# Substitutions in an antibody Fv against UPF0342 protein HMPREF9708_00209

The target is UPF0342 protein HMPREF9708_00209, from Aerococcaceae.

Target sequence: MTNINIYDTAHQLERDLRQLPAFQNLKEALEAIQQDAEAKELYEAFQQATQKLQFSQEEPSEKMMEDLQALYGKVTENPILKKLMENEQQLSLMMEEINQIIAKPLQEIYQMPSN

Starting Fv, with each chain numbered sequentially: VH: QVQLVQSGAEVKKPGASVKVSCKASGYTFTKYNINWMRQAPGQGLEWMGWINAKSGDTTYADKFQGRVTFTLDTSISTAYMELSRLRSDDTAVYYCARGYHQLLPAKYWGQGTLVTVSS VL: DVVMTQSPLSLPVTLGQPASISCRSSQSLVNSFGLIFLHWYLQKPGQSPQLLIYLGSYRASGVPDRFSGSGSGTDFTLKISRVEAEDVGVYYCMQNFQLPYTFGQGTKLEIK

Computed backbone of the complex, before any changes:
């Protein structure tokens, strides 16, 4: 009698994911931020600005939102941070495709041909 | 007060073109993008693209590429959307909206311009 | 293109009761900074859309605190704690993470 251990399959997926170029590229981009003072300062400044927005009980002013958008512009133009964001988007698309594959058996049980 | 005022309703025949204006007031026109959306009767919203009011750079949704043109007259703080080779399924309310250059969604919308395309 | 799927498409609600609207995206709308590029609009009958919630959970100016947004990744929810008559209209989720920007199909909220 064959035993199926779905967690063994999940761990194999984890091992394969760690070896993908997309995963390694993301890891390298995160390391590059730590080794570049300008990228690190910009990354941290934007994180602090978004944290302030998240924990503020006051409605942000239009000037505050304009300043936030301008700071975000600097983040997206920094070559290291831009590469991080591109790699995250690429990996996110791959993860969505994997989720669709995993979800398919349950979708078929409910006999719903579309979402 | 930020305000976007659009031109009046239009009735067009298939194959014609329409040009909708969007006059902005209450802010520095060149600091923001102008987005264009449309909404067919009884349907949802559809993003058509944007124009950068400072540079004049445009981005069009692929569906409209080749048929739509966004332009500006910065001297009167006005954006224009021209849609050519009209079809009956282009019947919709067309909206302009002030957007930020990135990150943030459009907050201020025009009142809409109904364009009816009928044979 | 990022597909935005709303449910329900029609939402009759008794005045004073809570309402909940779901939006699902075909891919994650969260960037490396944790920003959520998912927004909510309300289009009241005969009016232009108005911004309710931006970046997942922040209320736009003048929006009552009975409106709240939550969720992350691909699953997002708009909640109205107590529906009022002025809340009638069509609710849209919208993403600006990736071009072209896309909207959900809309959820029509009505008082039953």
């Amino acid at each position: 009698m064959t035993n199926i251990n779905i967690y063994d399959t999940a761990h194999q997926l984890e091992r394969d994911l760690r070896q993908l170029p997309a995963f390694q590229n993301l890891k390298e981009a995160l390391e590059a931020i730590q080794q570049d003072a300008e990228a690190k300062e910009l990354y941290e400044a934007f994180q602090q600005a978004t944290q302030k927005l998240q924990f503020s009980q006051e409605e942000p002013s239009e000037k505050m939102m304009e300043d936030l958008q301008a700071l975000y512009g600097k983040v997206t133009e920094n070559p290291i941070l831009k590469k991080l964001m591109e790699n995250e988007q690429q990996l996110s698309l791959m993860m969505e495709e994997i989720n669709q594959i995993i979800a398919k058996p349950l979708q078929e049980i409910y006999q719903m041909p579309s979402n | 007060q930020v305000q976007l005022v659009q031109s009046g309703a239009e009735v067009k025949k298939p194959g014609a073109s329409v040009k909708v204006s969007c006059k902005a007031s209450g802010y520095t026109f060149t600091k923001y993008n102008i987005n264009w959306m449309r909404q067919a009767p009884g349907q949802g919203l559809e993003w058509m693209g944007w124009i950068n009011a400072k540079s004049g750079d445009t981005t069009y949704a692929d569906k409209f590429q080749g048929r739509v043109t966004f332009t500006l007259d910065t001297s009167i703080s006005t954006a224009y959307m021209e849609l050519s080779r009209l079809r009956s399924d282009d019947t919709a309310v067309y909206y302009c909206a002030r957007g930020y250059h990135q990150l943030l969604p459009a907050k201020y919308w025009g009142q809409g311009t109904l364009v009816t395309v009928s044979s | 293109d990022v597909v935005m799927t709303q449910s329900p498409l029609s939402l009759p609600v008794t005045l004073g009761q809570p309402a909940s609207i779901s939006c699902r995206s075909s891919q994650s709308l969260v960037n490396s900074f944790g920003l959520i590029f998912l927004h909510w609009y309300l289009q009241k009958p005969g009016q232009s859309p108005q911004l309710l919630i931006y970046l997942g959970s922040y209320r736009a100016s003048g929006v009552p605190d009975r409106f709240s947004g939550s969720g992350s990744g691909t699953d997002f929810t708009l909640k109205i704690s107590r529906v009022e008559a002025e809340d009638v209209g069509v609710y849209y989720c919208m993403q600006n993470f990736q071009l072209p920007y896309t909207f959900g199909q809309g959820t029509k909220l009505e008082i039953k």

All structures and binding changes here are computational predictions, not experimental observations.

## VL L35Y + VL Y58D

What happens when a CDR-L1 leucine becomes tyrosine and a CDR-L2 tyrosine becomes aspartate?

Result: Predicted binding is far weaker, so the starting design remains the incumbent. Originally, VL L35 rests against target F46 and T50, while VL Y58 covers target L53 and Q54. The mutant cannot be placed reliably, so its contacts are unknown. Crowding at VL 35 or charge beside a hydrophobic surface at VL 58 could be responsible.

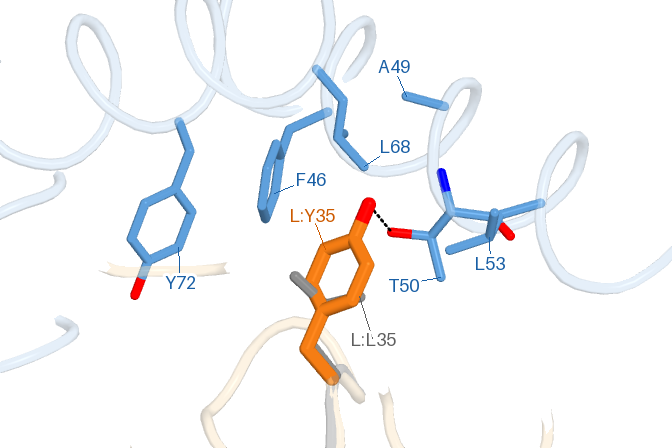
VL L35Y near target F46 and T50, with the old side chain gray, the new one orange and target residues blue. Throughout, dashed lines are the polar contacts of just the one model drawn; some don't hold up in repeat predictions, and the text doesn't count them.

## VH Q102L + VL F33L

How does leucine fare in place of a CDR-H3 glutamine and a CDR-L1 phenylalanine?

Result: The predicted effect is negative, and the incumbent stays. VH L102 still meets target Y72 but cannot form glutamine's hydrogen bond to T76. VL L33 keeps target Y43 and F46, exchanging Q47 and V75 for Y72. Nearby, VL S32 loses a hydrogen bond to target E88. Either substitution could account for the decline.

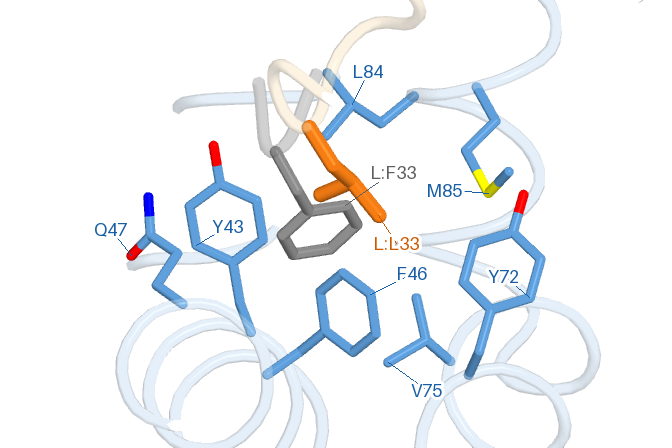
VL F33L among target Y43, F46, Q47, Y72 and V75.

## VL N31D

Does turning this CDR-L1 amide into a carboxylate matter?

Result: Predicted binding is about the same, and the substitution is not kept. VL N31 hydrogen-bonds to target Y72, whereas aspartate only grazes it. The bond from VH Q102 to target T76 also disappears, suggesting that neither bond is decisive.

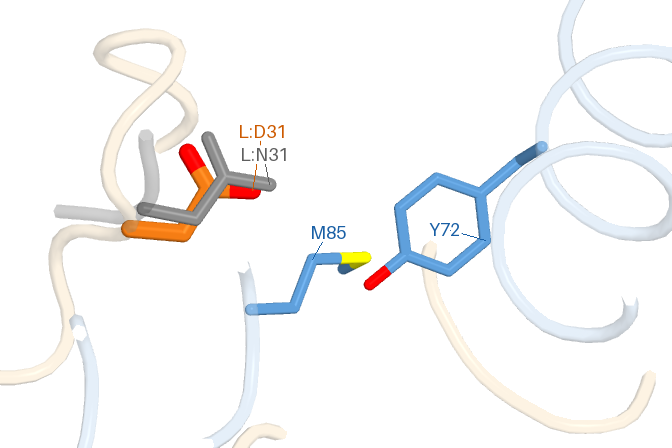
VL N31D beside target Y72 and M85.

## VH H101R + VL F97L

What follows from adding an arginine to CDR-H3 while removing a ring from CDR-L3?

Result: The predicted effect is roughly neutral, leaving the incumbent in place. VH H101 hardly reaches target Q69, but arginine forms a salt bridge with target E77. Meanwhile, VL L97 gives up most of phenylalanine's contact with target Q89, and VH R98 loses its salt bridge to target E62. Gains and losses may cancel.

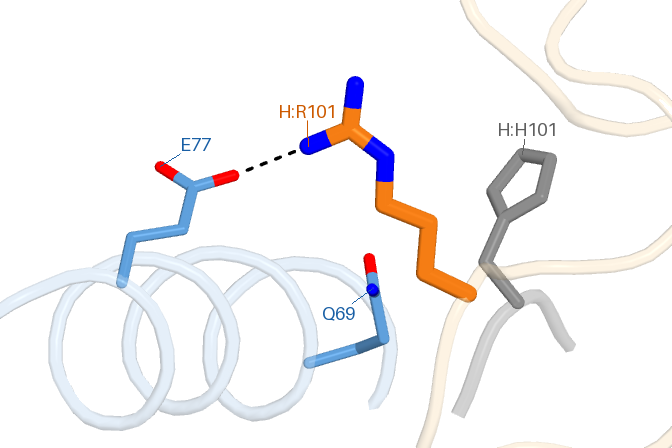
VH H101R with target Q69 and E77.

## VL F33W

How does the target accommodate a larger aromatic side chain in CDR-L1?

Result: The substitution is predicted to improve binding, and this mutant becomes the incumbent. Tryptophan retains phenylalanine's contacts with target Y43, F46 and Q47 and meets M85 instead of V75. Its broader ring probably fills this largely hydrophobic patch more fully. Elsewhere, VL R59 gains a salt bridge to target E59, while VH R98 loses its bridge to target E62.

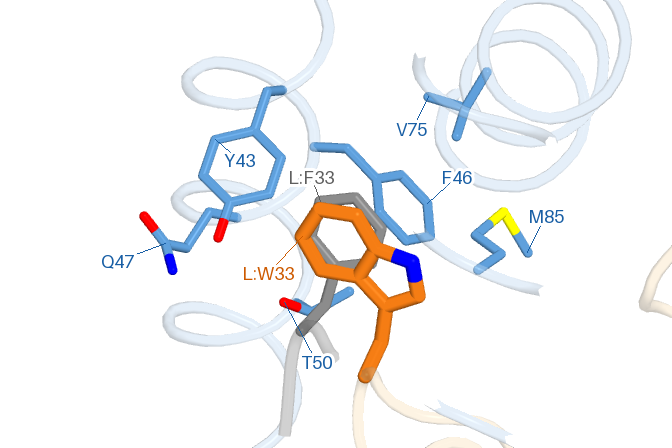
VL F33W among target Y43, F46, Q47, V75 and M85.

## VH L104G

What is the effect of removing this CDR-H3 side chain?

Result: The mutant is expected to be a weaker binder and is set aside. VH L104 lies against target M65 and Q69, whereas glycine only brushes Q69. VH Q102 also loses its hold on target Y72 and T76. Leucine may therefore both supply hydrophobic surface and steady the loop.

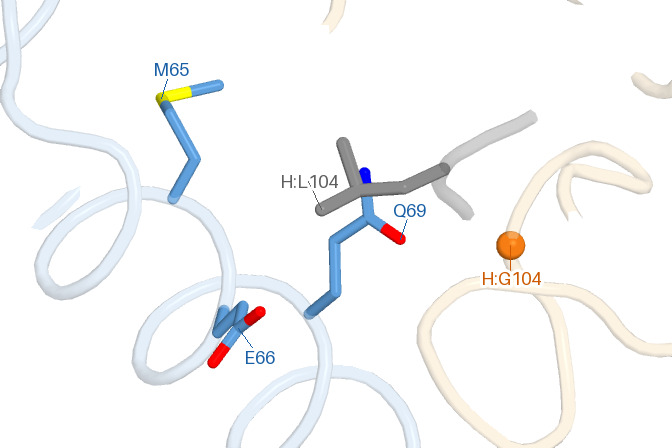
VH L104G opposite target M65, E66 and Q69.

## VL Y58I

What changes when a branched aliphatic side chain replaces this CDR-L2 tyrosine?

Result: Predicted binding is essentially unchanged, so tyrosine stays. VL Y58 contacts target L53 and P60; isoleucine keeps L53 and meets Q57 and E58 in a shifted pose. VH K31 and VH R98 gain salt bridges, while VH Q102 leaves target T76. The ring seems dispensable when another hydrophobic group covers target L53, although the shift complicates that inference.

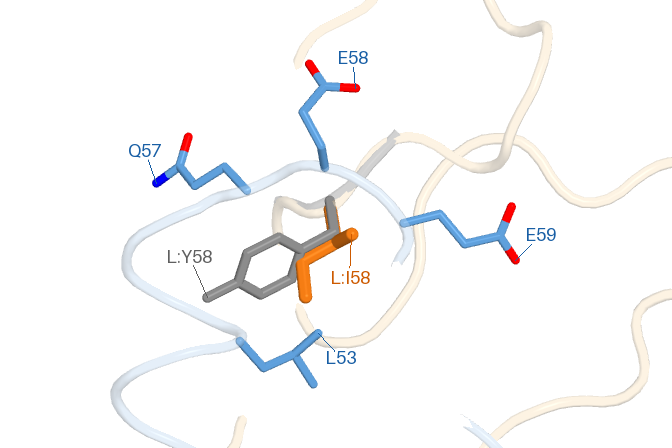
VL Y58I near target L53, Q57 and E58, with the old binder superimposed on the new pose.

## VH N52D + VL S32N

How does an aspartate in CDR-H2 combine with an asparagine in CDR-L1?

Result: The predicted effect is positive, and both substitutions join the incumbent. VH 52 has no stable target contact before or after, and VL N32 touches and hydrogen-bonds to target E88 as serine does. These direct contacts do not explain the gain. New hydrogen bonds elsewhere may contribute, including VH Q102 to target Y72 and the VL G34 backbone to target Q54, but neither substitution can take sole credit.

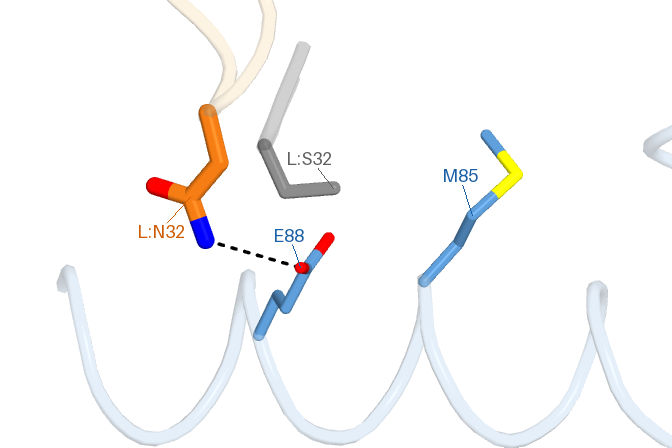
VL S32N beside target M85 and E88.

## VL W33L + VL Q98P

What do a smaller hydrophobic residue in CDR-L1 and a proline in CDR-L3 do together?

Result: The pair is predicted to impair binding greatly and is dropped. VL L33 still contacts target Y43, F46 and Q47 but lacks tryptophan's reach to M85. VL P98 loses glutamine's hydrogen bond to target Q89, and CDR-H3 loses bonds to target E66 and Q69. The outcome fits a preference for a large ring at VL 33, though proline may share the blame.

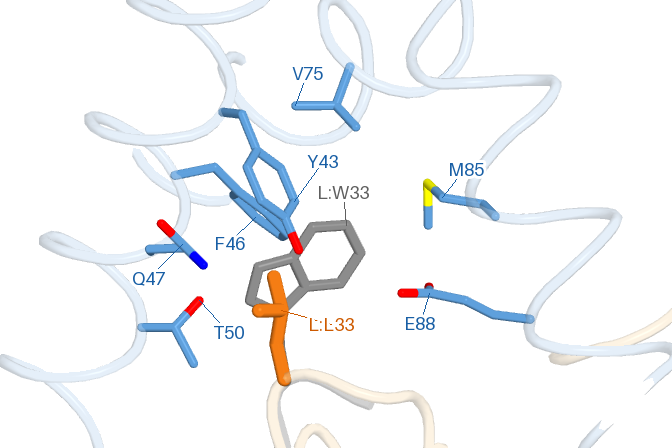
VL W33L among target Y43, F46, Q47 and M85.

## VH L103V + VL R59K

How do conservative exchanges in CDR-H3 and CDR-L2 play out?

Result: Predicted binding is weaker, and the incumbent stands. VH L103 nestles against target L68, Q69 and Y72. The shorter valine keeps only the Y72 packing, although its backbone bonds to Q69. VL K59 scarcely reaches target E59, arginine's salt-bridge partner, and VL F37 loses target Y72. Reduced reach at either position could be the cause.

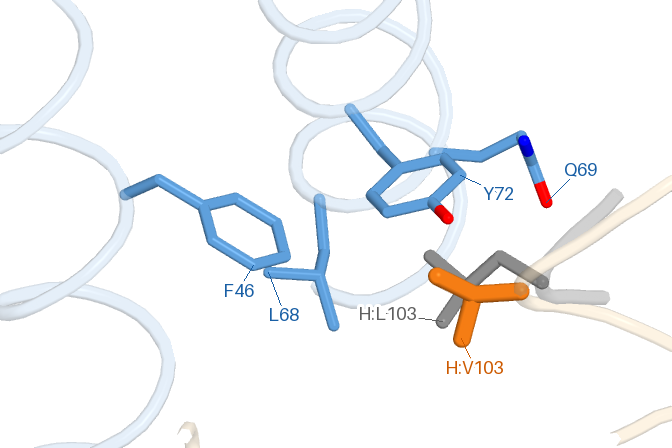
VH L103V facing target F46, L68, Q69 and Y72.

## VH Y32R + VL S28Y

What comes of placing arginine and tyrosine at the margins of the interface?

Result: This mutant is expected to bind more weakly and is not carried forward. VH R32 turns a glancing contact with target E66 into a salt bridge. VL 28 stays peripheral, skimming target S92 instead of E96. The contacts do not explain the decline, but they show that a new salt bridge does not guarantee a better prediction.

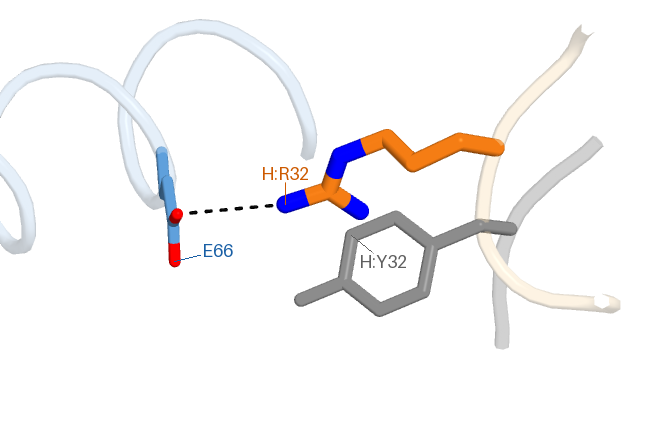
VH Y32R beside target E66.

## VH Q102L + VL Q27F

How does the design respond when two glutamines become hydrophobic?

Result: The predicted effect is strongly negative, so both glutamines remain. VH L102 lies against target Y72 and T76 and keeps the backbone bond to Q69, but loses glutamine's hydrogen bond to Y72. VL F27 settles against target L93, which glutamine only skirts. Both mutants containing VH Q102L fare poorly, casting suspicion on that leucine, although neither isolates it.

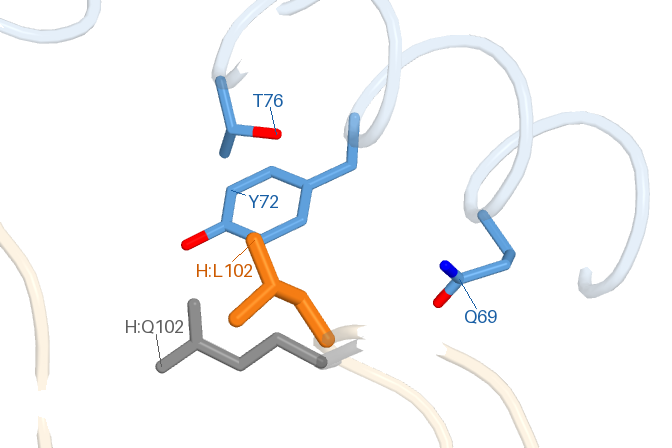
VH Q102L near target Q69, Y72 and T76.

## VH Y100H + VH Q102G

What happens when CDR-H3 takes a smaller ring and sheds a side chain?

Result: Predicted binding is stronger, making this mutant the incumbent. VH H100 stays against target Q69 but gives up tyrosine's contacts with E66. VH G102 keeps the backbone hydrogen bond to target Q69 and loses glutamine's contacts with Y72. Lost contacts alone cannot explain a gain. Glycine might let the loop settle with less strain, but the two substitutions' contributions cannot be separated.

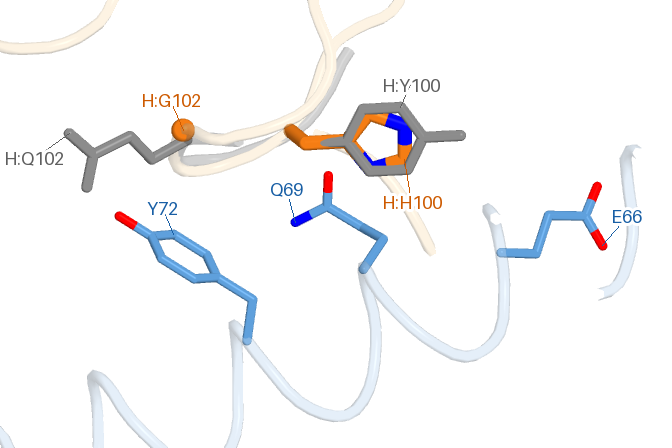
VH Y100H + VH Q102G with target E66, Q69 and Y72.

## VH L104S + VL R59K

What is the effect of a small polar residue in CDR-H3 alongside lysine in CDR-L2?

Result: The mutant is expected to be a much weaker binder, and the incumbent is retained. VH S104 touches and hydrogen-bonds to target Q69 but loses leucine's contact with M65. Hydrogen bonds from VH G102 to target Q69 and from VL Q98 to target Q89 also vanish. VL K59 preserves the salt bridge to target E59 here, so losing leucine is the likelier cause, consistent with VH L104G.

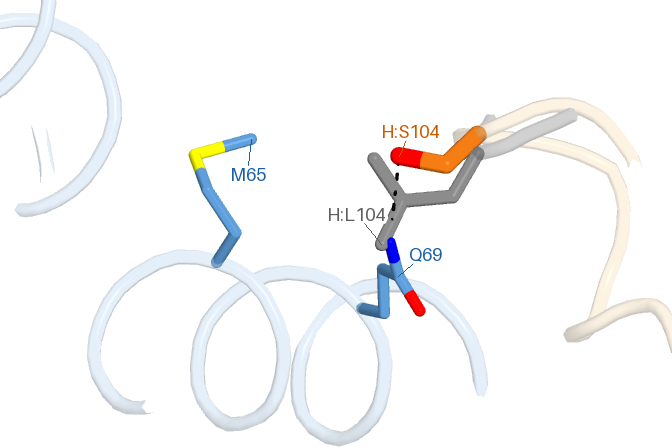
VH L104S opposite target M65 and Q69.

## VH N52D + VH Y100H + VH Q102G + VL S32N + VL F33W

The best design overall carries these five substitutions. Its predicted binding is far stronger than that of the starting Fv, and its interface is modelled with moderate confidence.

Final sequence: VH: QVQLVQSGAEVKKPGASVKVSCKASGYTFTKYNINWMRQAPGQGLEWMGWIDAKSGDTTYADKFQGRVTFTLDTSISTAYMELSRLRSDDTAVYYCARGHHGLLPAKYWGQGTLVTVSS VL: DVVMTQSPLSLPVTLGQPASISCRSSQSLVNNWGLIFLHWYLQKPGQSPQLLIYLGSYRASGVPDRFSGSGSGTDFTLKISRVEAEDVGVYYCMQNFQLPYTFGQGTKLEIK

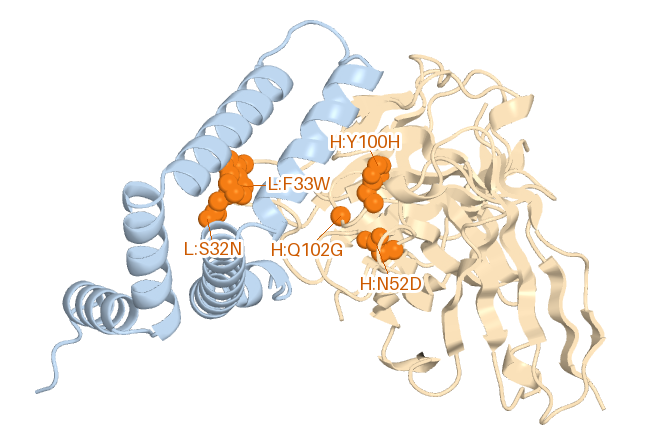
The whole final complex, with the target pale blue, the binder pale orange and side chains that differ from the start as orange spheres.

## What this target wants from a binder

The predictions favor substantial hydrophobic side chains against the target's helices. The clearest cases, each supported by a single substitution, are tryptophan at VL 33, spanning target Y43, F46 and M85, and leucine at VH 104, against target M65. Paired substitutions more tentatively support leucine at VH 103, facing target L68 and Y72, and at VL 35, facing target F46 and T50. VL 58 accepts tyrosine or isoleucine over target L53.

Around this core, the favored design uses polar partners: VL N32 for target E88, VL Q98 for target Q89 and VL R59 for target E59. The CDR-H3 backbone bonds to target Q69, with VH H100 and VH G102 favored as a pair.

The predictions argue against shrinking the hydrophobic anchors and, less certainly, against leucine at VH 102, proline at VL 98 and VL L35Y + VL Y58D. Extra salt bridges or hydrophobic contacts at the rim bring no dependable predicted benefit.